Designing an antibody against a PTS EIIA type-2 domain-containing protein from Lactobacillaceae

Target sequence (residues written without a prefix): MVKDNLVNLNIHAKTENDVFDYVGNQLISKGYANAGYIEAVKNRENEFPTGLAAPKITLAVPHVDPEFVKSPFIFIGRTENPVKIKQMAINTEIETSNFCFLGIKEGSGQAGLLKNIIYALRNDDFINKLETSRSETELVELYRTYLDKEN

Starting antibody Fv (heavy chain H: and light chain L:, each numbered sequentially): VH: QVQLVQSGAEVKKPGASVKVSCKASGYTFTRSAINWVRQATGQGLEWMGGMAPKFGYPGYAQKFQGRVTMTTNTAISTAYMELSSLRSEDTAVYYCVRWQNIRKGGGVYLVTDPWGQGTLVTVSS VL: QSVLTQPPSASGTPGQRVTISCSGSSSNIGSEDVSWYQQLPGTAPKLLIYSNNNRPSGVPDRFSGSKSGTSASLAIGGLQSEDEADYYCAALDNSLDPSWVFGGGTRLTVL

The two are predicted to dock like this:
């Protein structure tokens, strides 16, 4: 699911909706998501924020119901400057440059991937590499190592 | 009509656990979160944590980390809060409350209603 | 001690306007929205104001909220005897220990 053409480390965005517009258009144009995806991910994030905070780093994990996904994907994004998001569960405002968009065709697969991300954010190796990585190749391999386990 | 109806009062011994239920009606249960707040007699309100049904990932107040478990059963539109290793200081009325993010005029707003009727948990030796 | 500071009591006579203050910090009221709750004796809290100044359906417009800096205020105009209750402010706190924090409550007496 983690692919070399599903990564961008220089997303120009002022808001999380700007990120959703950019990434959503990429996913639709590449055949991973259907035309309803962009509105769905914005609505889903509004209803249930996906921000996660770990020591040194924050990450958003936007996702949608399977009906908006044509093919499974993980899109790795980083914005030039941090954008405001809300933290999962508590809804407090935090900032992040790091985004991991999930696209799962089966509902039970989303729970497994999200669990793997939450577990990875407790791992010092993952946190340190995510914080310090400067290349798309390194980030693709990092996410593949921790998240892309055969499902 | 949107309602949260909680389980009845409980009396427990120190060291026991209690599990309070909160049954939702009048809205789509999976589109909102349930949070838990308690109030000791004559005291203020204290947040314990919350959980969104679809994520299955709760957020707990640091004070209760390790003693509280929040779960949901979406098939019956019910949220649960379980508090273990009870002490006399845990004697309180326990409330569930719906957290809903609504979209209005280009903004997103957190709306915290309704509240359940409350569940008195008494911990005595 | 509560994270948000409210006066412990307030009073007024029917028809008067009463305000209840709520003081916080930059990590809560200064950066997050404020909500207000009415708690009548023996009942659950009821939402009066969300997102600083919005009333849910069914709350009379004589209840209003405002926020400035790290402080918030609930105003009750045209005071009525049924307004005798405890009033709580609340806000999210985005500090290192994120939480939902409340004021200590204000007991309003209608004379």
């Amino acid at each position: 699911m983690v692919k070399d053409n599903l990564v961008n480390l220089n997303i120009h965005a002022k808001t999380e909706n700007d990120v959703f517009d950019y990434v959503g258009n990429q996913l639709i144009s590449k055949g991973y998501a259907n035309a309803g995806y962009i509105e769905a991910v914005k609505n889903r994030e509004n209803e249930f924020p996906t921000g996660l905070a770990a020591p040194k780093i924050t990450l958003a994990v936007p996702h949608v119901d399977p009906e908006f996904v044509k093919s499974p994907f993980i899109f790795i994004g980083r914005t030039e400057n941090p954008v405001k998001i809300k933290q999962m569960a508590i809804n407090t405002e935090i900032e992040t440059s790091n985004f991991c968009f999930l696209g799962i065709k089966e509902g039970s697969g989303q729970a497994g991937l999200l669990k793997n991300i939450i577990y990875a954010l407790r791992n010092d190796d993952f946190i340190n590499k995510l914080e310090t990585s400067r290349s798309e190749t390194e980030l693709v391999e990092l996410y593949r190592t921790y998240l892309d386990k055969e499902n | 009509q949107v309602q949260l109806v909680q389980s009845g009062a409980e009396v427990k011994k120190p060291g026991a656990s209690v599990k309070v239920s909160c049954k939702a009606s009048g809205y789509t249960f999976t589109r909102s979160a349930i949070n838990w707040v308690r109030q000791a007699t004559g005291q203020g309100l204290e947040w314990m944590g919350g959980m969104a049904p679809k994520f299955g990932y709760p957020g707990y107040a640091q004070k209760f980390q390790g003693r509280v478990t929040m779960t949901t059963n979406t098939a019956i539109s019910t949220a649960y809060m379980e508090l273990s290793s009870l002490r006399s200081e845990d004697t309180a009325v326990y409330y569930c409350v719906r957290w809903q993010n609504i979209r209005k005029g280009g903004g997103v707003y957190l709306v915290t209603d309704p509240w359940g009727q409350g569940t008195l948990v008494t911990v005595s030796s | 001690q509560s994270v948000l500071t409210q006066p412990p009591s307030a009073s007024g006579t029917p028809g008067q306007r009463v305000t209840i203050s709520c003081s916080g910090s930059s990590s809560n009221i200064g950066s997050e929205d404020v909500s207000w709750y009415q708690q009548l004796p023996g009942t659950a809290p009821k939402l009066l104001i969300y997102s600083n100044n919005n009333r849910p359906s069914g709350v009379p417009d004589r209840f209003s909220g405002s926020k400035s800096g790290t402080s918030a205020s609930l105003a009750i105009g045209g005071l009525q005897s049924e307004d005798e209750a405890d009033y709580y402010c609340a806000a999210l706190d985005n500090s290192l220990d994120p939480s939902w924090v409340f004021g200590g409550g204000t007991r309003l007496t209608v004379l």

All structures and effects described here come from computational prediction rather than measurement, and real binding may differ.

1. In the starting design, H:A33 in CDR-H1 only grazes the target's F48, and L:L96 in CDR-L3 has no lasting contact with the target. Is the H:A33I/L:L96R variant predicted to bind more strongly? Result: Yes, it is, and it becomes the current lead. H:I33 rests against F48 and A89, while L:R96 makes no steady contact. Nearby, H:A52 meets M88, and H:R31 replaces H:K54 in a salt bridge with D65, though it also approaches the like-charged R44. L:E32 and L:N94 lose their contacts with E93 and T92. The larger hydrophobic side chain may fill space beside the target's loops, but neither edit can be credited alone.

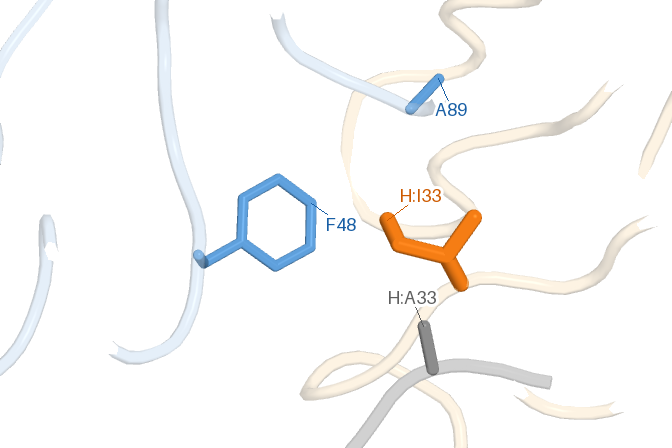
H:A33I beside F48 and A89, with the old side chain in gray, the new one in orange and target residues in blue. These views use one predicted model apiece and draw its polar contacts as dashes; the text counts only contacts that most of the models share.

2. H:S32 in CDR-H1 brushes F48. In CDR-H2, H:F55 nestles among F48, H63, M88 and L114, and H:Y57 lies against L52, M88 and I118. Is the target expected to be bound less tightly after H:S32T/H:F55Y/H:Y57K? Result: Yes, far less tightly in the prediction, which no longer places the antibody reliably. Adding a hydroxyl and a charge to this largely hydrophobic patch is a plausible cause, although the effects of the three edits cannot be separated.

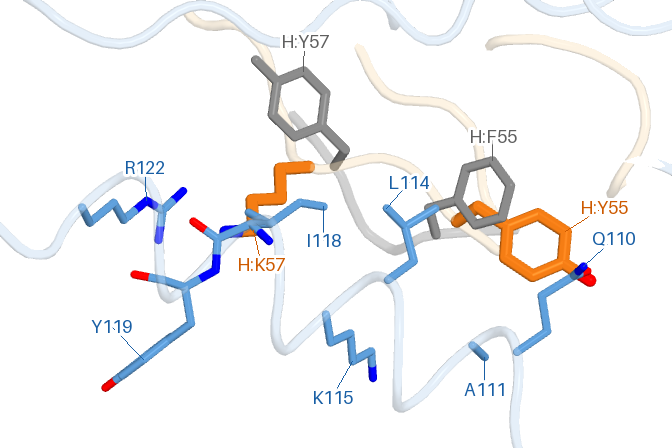
H:F55Y and H:Y57K overlaid on the earlier pose, with target residues including L114, K115, I118 and R122.

3. H:I33 sits against the nonpolar F48 and A89. Does the H:I33K variant lose or gain predicted affinity relative to the current lead? Result: It loses a great deal of predicted affinity, and no trustworthy binding arrangement emerges. Lysine probably brings its charge into a sheltered spot where nothing compensates for the water it must shed.

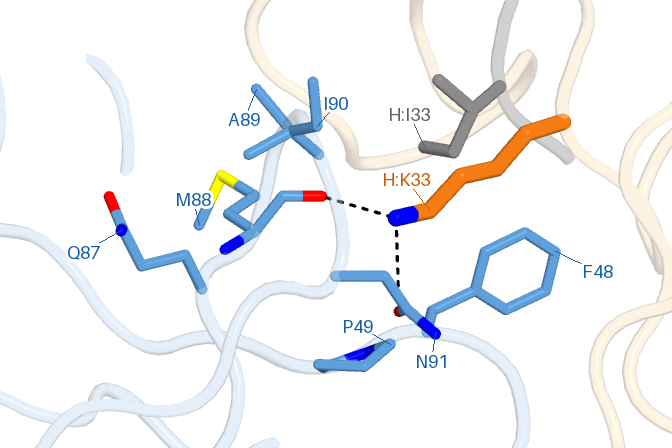
H:I33K with target residues including F48, M88, A89 and I90.

4. The ring of H:F55 touches F48, H63, M88 and L114. Does H:F55Q do anything to modelled binding? Result: Yes, it weakens it in the model. Glutamine still reaches M88 and L114 and forms a hydrogen bond to the backbone of P49, but it gives up F48 and H63. H:I33 also loses F48, and H:R31 parts from D65 and R44. The new hydrogen bond seems a poor exchange for a ring seated among aromatic and hydrophobic neighbours.

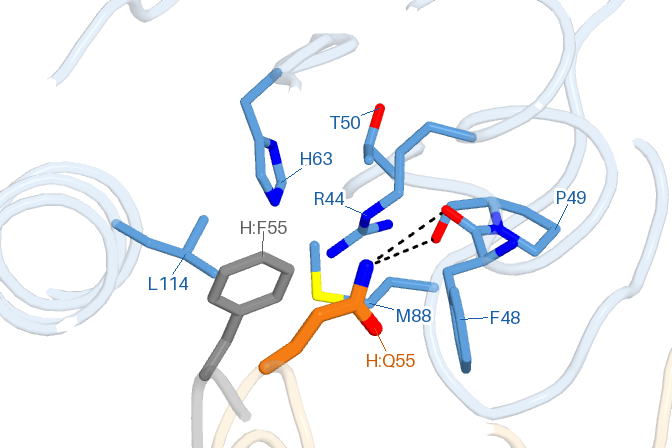
H:F55Q with target residues including F48, P49, H63, M88 and L114.

5. H:F55 and H:Y57 together cover the surface running from F48 and H63 across M88 to L52, L114 and I118. Is the H:F55V/H:Y57S variant predicted to bind more strongly? Result: No, it is predicted to bind far more weakly, with no dependable placement on the target. Valine is hydrophobic but short, and serine is smaller still, so the pair likely leaves much of this patch uncovered.

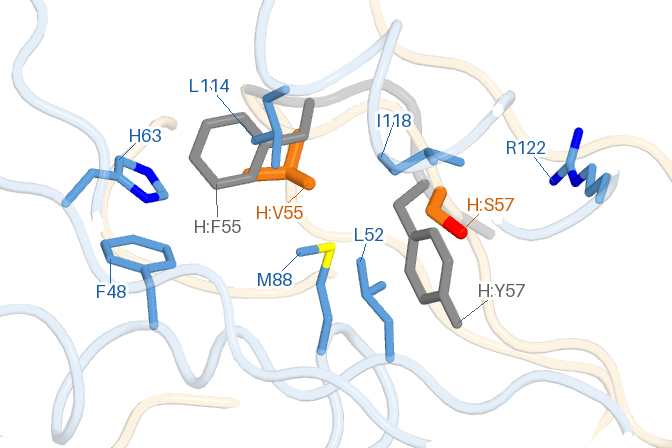
H:F55V and H:Y57S with target residues including F48, L52, M88, L114 and I118.

6. H:F55 occupies the site beside F48 and M88, H:R103 in CDR-H3 makes a hydrogen bond to the helix residue N43, and L:P98 in CDR-L3 leans on T92. Should we expect the target to be bound less tightly after H:F55L/H:R103Q/L:P98T? Result: Yes, the predicted binding is much looser, and the position of the antibody becomes uncertain. Leucine lacks the flat ring, glutamine has less reach than arginine, and losing proline may loosen CDR-L3. Any of these could contribute.

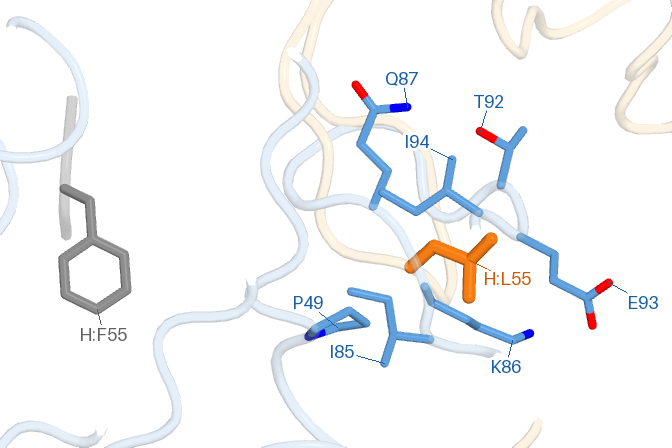
H:F55L overlaid on the earlier pose, with target residues including P49, K86, Q87 and T92.

7. In CDR-L3, L:L92 contacts the strand residues N91 and T92, while L:S99 just skims T92. Does computed affinity rise or fall with L:L92W/L:S99D? Result: The computed affinity falls sharply, and no convincing complex forms. Tryptophan may be too bulky against this strand, and aspartate may bring an unwelcome charge toward the acidic E93, but neither edit is tested alone.

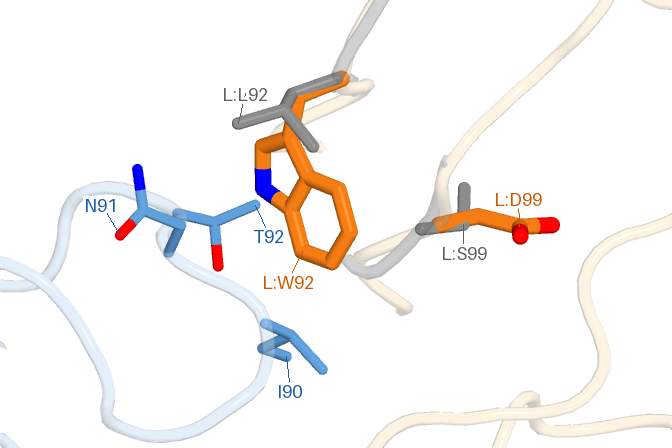
L:L92W and L:S99D overlaid on the earlier pose, with I90, N91 and T92.

8. H:R31 in CDR-H1 pairs with D65 while lying close to R44. In CDR-H3, H:W99 covers I90 and N91, and H:R103 bonds to N43. Does H:R31H/H:W99M/H:R103S make any difference to predicted binding? Result: Yes, it is predicted to weaken it. H:H31 only grazes E47 and F48, H:M99 keeps N91 but loses I90, and H:S103 has no stable partner. H:I33 also slips off F48. Each new side chain is smaller than the old one, so the loss may be spread over all three sites.

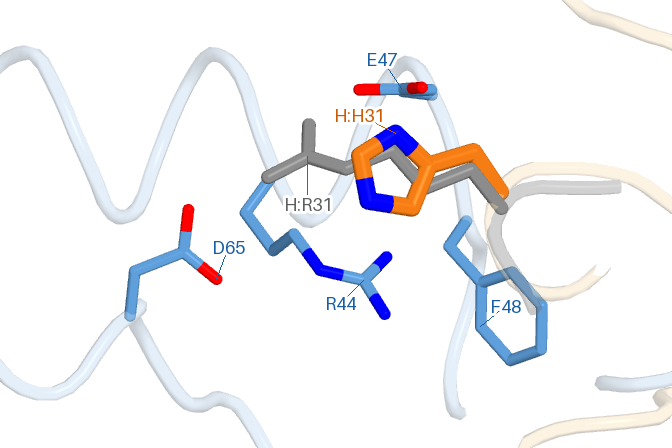
H:R31H with R44, E47, F48 and D65.

9. L:D97 in CDR-L3 makes no regular contact with the target. Is the L:D97N variant predicted to bind more strongly? Result: Yes, stronger binding is predicted, and this variant becomes the current lead, keeping the edits of variant 1. L:N97 does not contact the target either, but L:N94 now rests against E93, and H:R31 loses its salt bridge with D65. The contacts do not clearly explain the gain. Removing a negative charge may ease the loop's approach to E93 or alter the loop's shape.

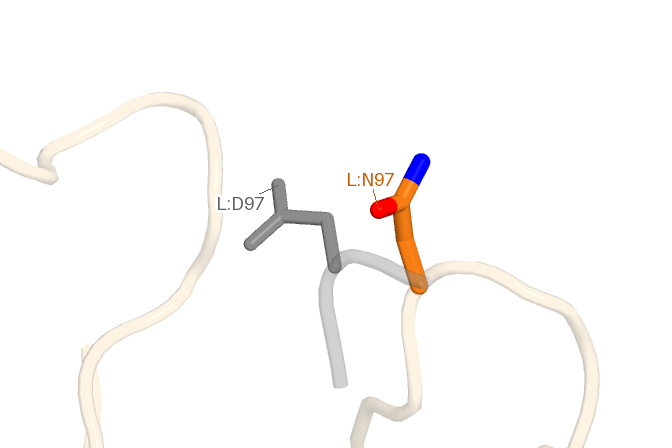
L:D97N, with no target residue near enough to be drawn.

10. In the current lead, H:Y57 lies against L52, M88 and I118 and forms hydrogen bonds to Q87 and the backbone of A53. Is the target predicted to be held less tightly after H:Y57D? Result: Yes, far less tightly in the model, and the antibody shifts position. Aspartate retains only M88. H:N35 loses its hydrogen bond to the A89 backbone, and H:A52 leaves M88 and A89. New contacts appear from H:R31 to E47, H:F55 to R44 and H:N101 to N46, without making up the loss. A short, charged side chain apparently can neither cover the hydrophobic surface nor reach tyrosine's polar partners.

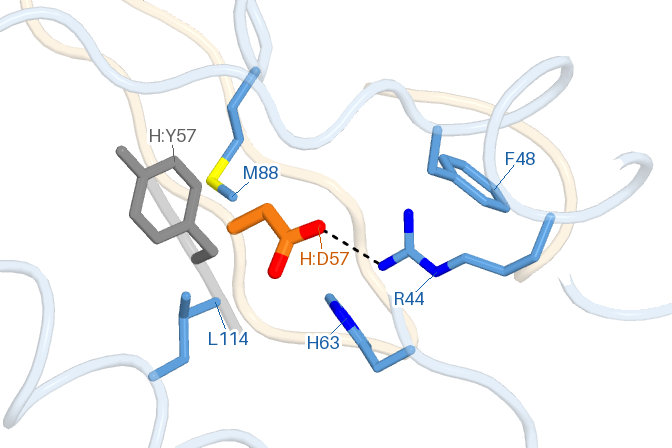
H:Y57D with the earlier binder overlaid on the new pose, showing R44, F48, H63, M88 and L114.

11. In CDR-L3, L:D93 makes only glancing contact with T92, and L:P98 sits against the same residue. Does the L:D93Y/L:P98F variant lose or gain predicted affinity? Result: Its predicted affinity drops steeply, leaving no reliable pose. The two rings may crowd the strand, or the loop may depend on proline for its shape. Variant 6 also replaces this proline, but likewise together with other edits.

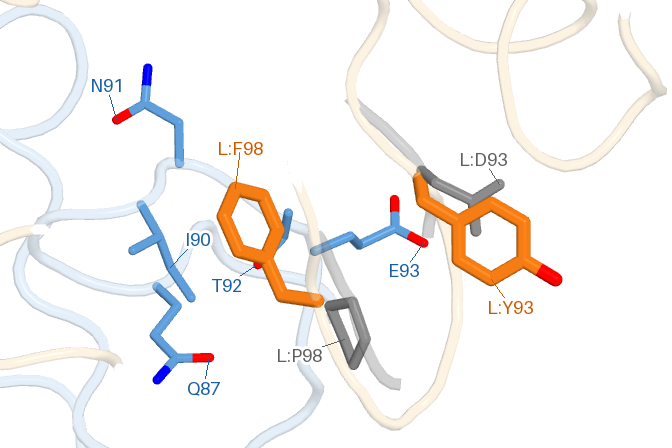
L:P98F and L:D93Y overlaid on the earlier pose, with target residues including I90, N91, T92 and E93.

12. H:R31 in CDR-H1 now has only a light touch on F48. Does H:R31S affect modelled binding at all? Result: Yes, modelled binding is weaker. Serine makes no lasting contact, while H:F55 picks up A111. These small changes do not account for the decline. Arginine pairs with E47 or D65 in other models, so its long, positive side chain may help even without a fixed partner.

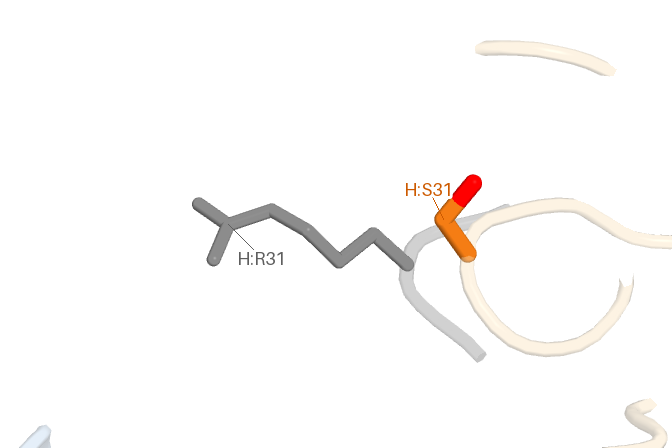
H:R31S, with no target residue close enough to appear.

13. H:N101 in CDR-H3 lies against E47 and links two parts of the target through hydrogen bonds to the E47 backbone and to N91. Is the H:N101T variant predicted to bind more strongly? Result: No, far weaker binding is predicted. Threonine touches N46 and E47 and bonds to their backbones, but the link to N91 is gone. H:N35 also loses its bond to A89, and H:R103 comes away from E47. The asparagine amide probably spans a gap that the shorter, branched threonine cannot.

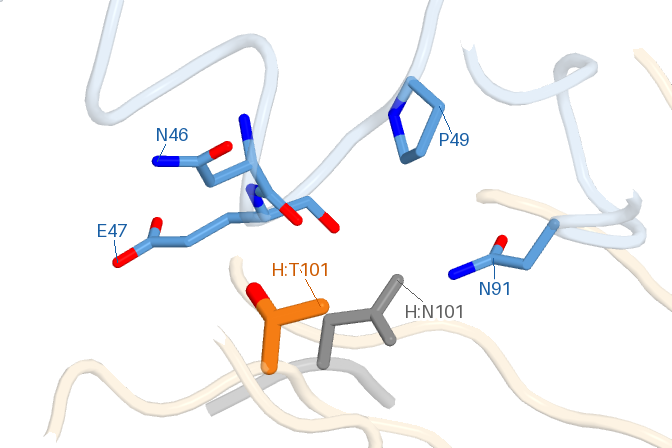
H:N101T with N46, E47, P49 and N91.

14. H:I33 contacts F48 and A89, H:P58 in CDR-H2 brushes R122, and L:E32 in CDR-L1 forms a salt bridge with K86. Is the target expected to be bound less tightly after H:I33A/H:P58T/L:E32G? Result: No, it is predicted to be bound more tightly, and this variant becomes the current lead. H:A33 keeps A89 but not F48, H:T58 and L:G32 make no steady contact, and H:L110 in CDR-H3 gains N91. The contacts leave the improvement largely unexplained, though the loops may settle more comfortably. Neither the isoleucine introduced in variant 1 nor the K86 salt bridge seems essential.

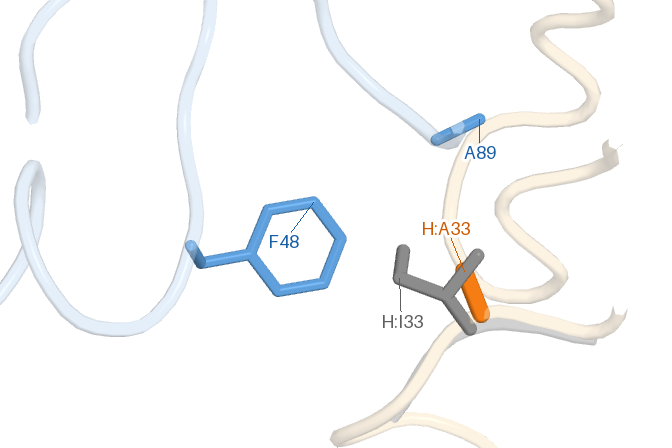
H:I33A with F48 and A89.

15. H:Y57 touches L52, Q87, M88 and I118, with hydrogen bonds to Q87 and the A53 backbone. H:R103 bonds to N43 and lies along E47, and H:L110 meets N91. Is affinity predicted to be lost or gained with H:Y57F/H:R103K/H:L110R? Result: A large loss is predicted. H:F57 touches L52, M88 and A89 but loses the hydrogen bonds and I118. H:K103 keeps only N43, and H:R110 scarcely reaches N91. H:R31 gains a salt bridge with E47, and H:N101 a bond to the N46 backbone. The missing tyrosine hydroxyl is a likely contributor, though the other edits may share responsibility.

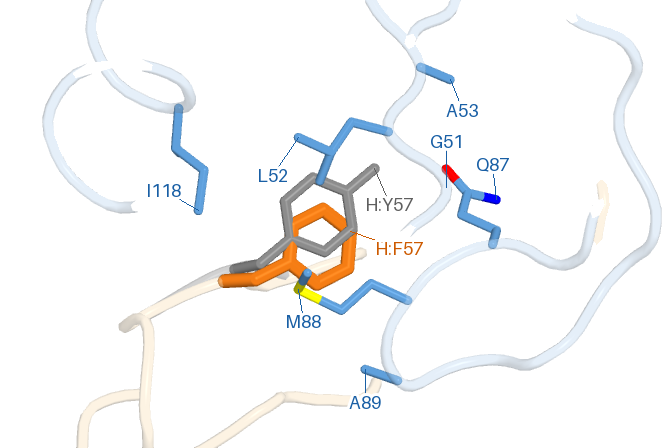
H:Y57F with target residues including L52, A53, Q87, M88 and I118.

16. H:N101 rests on E47 and bonds to N91, while L:S99 lightly touches T92. Does H:N101Y/L:S99Y do anything to computed binding? Result: Yes, computed binding is greatly weakened, and the antibody cannot be placed with confidence. Tyrosine may be too large for the space between E47 and N91, and the second ring could crowd T92.

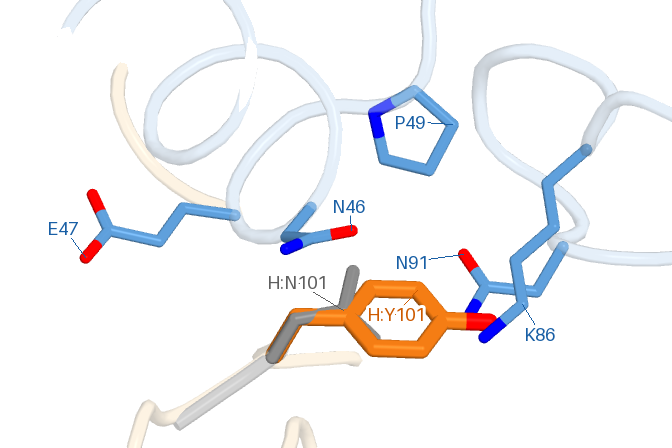
H:N101Y overlaid on the earlier pose, with target residues including N46, E47, P49 and N91.

The best design overall is variant 14, which has a confidently modelled interface and is predicted to bind far more strongly than the start. It carries H:P58T, L:E32G, L:L96R and L:D97N, with H:A33 restored. None of the four new side chains contacts the target steadily, so any benefit from them is probably indirect.

Its sequence is: VH: QVQLVQSGAEVKKPGASVKVSCKASGYTFTRSAINWVRQATGQGLEWMGGMAPKFGYTGYAQKFQGRVTMTTNTAISTAYMELSSLRSEDTAVYYCVRWQNIRKGGGVYLVTDPWGQGTLVTVSS VL: QSVLTQPPSASGTPGQRVTISCSGSSSNIGSGDVSWYQQLPGTAPKLLIYSNNNRPSGVPDRFSGSKSGTSASLAIGGLQSEDEADYYCAALDNSRNPSWVFGGGTRLTVL

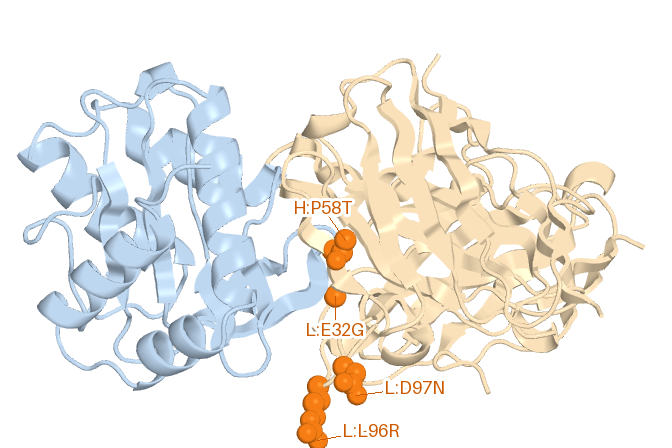
The whole final complex, with the target in pale blue, the binder in pale orange and side chains that differ from the start as orange spheres.

For this target, the predictions favor two aromatic residues in CDR-H2 over the hydrophobic surface around M88. H:F55 supplies a nonpolar ring for F48, M88, A111 and L114, and H:Y57 covers L52 and I118 while bonding to A53 and Q87. The target's A89 and I90 are met by H:A33, H:A52, H:W47 and H:W99, with a backbone hydrogen bond from H:N35 to A89. Position H:33 appears to need a nonpolar side chain, either alanine or isoleucine.

On the polar side, the predictions favor the amide of H:N101 between E47 and N91, and arginine at H:31. With less direct evidence, they also favor the long H:R103 reaching N43 and E47, and L:L92, L:N94 and L:P98 along the strand from N91 to E93. Neutral asparagine is preferred to aspartate at L:97.

The predictions argue against a charge at H:33 or H:57, loss of the ring at H:55, replacement of H:N101, and probably bulky additions to CDR-L3. In these models, a new hydrogen bond or salt bridge does not compensate for disturbing the central contacts.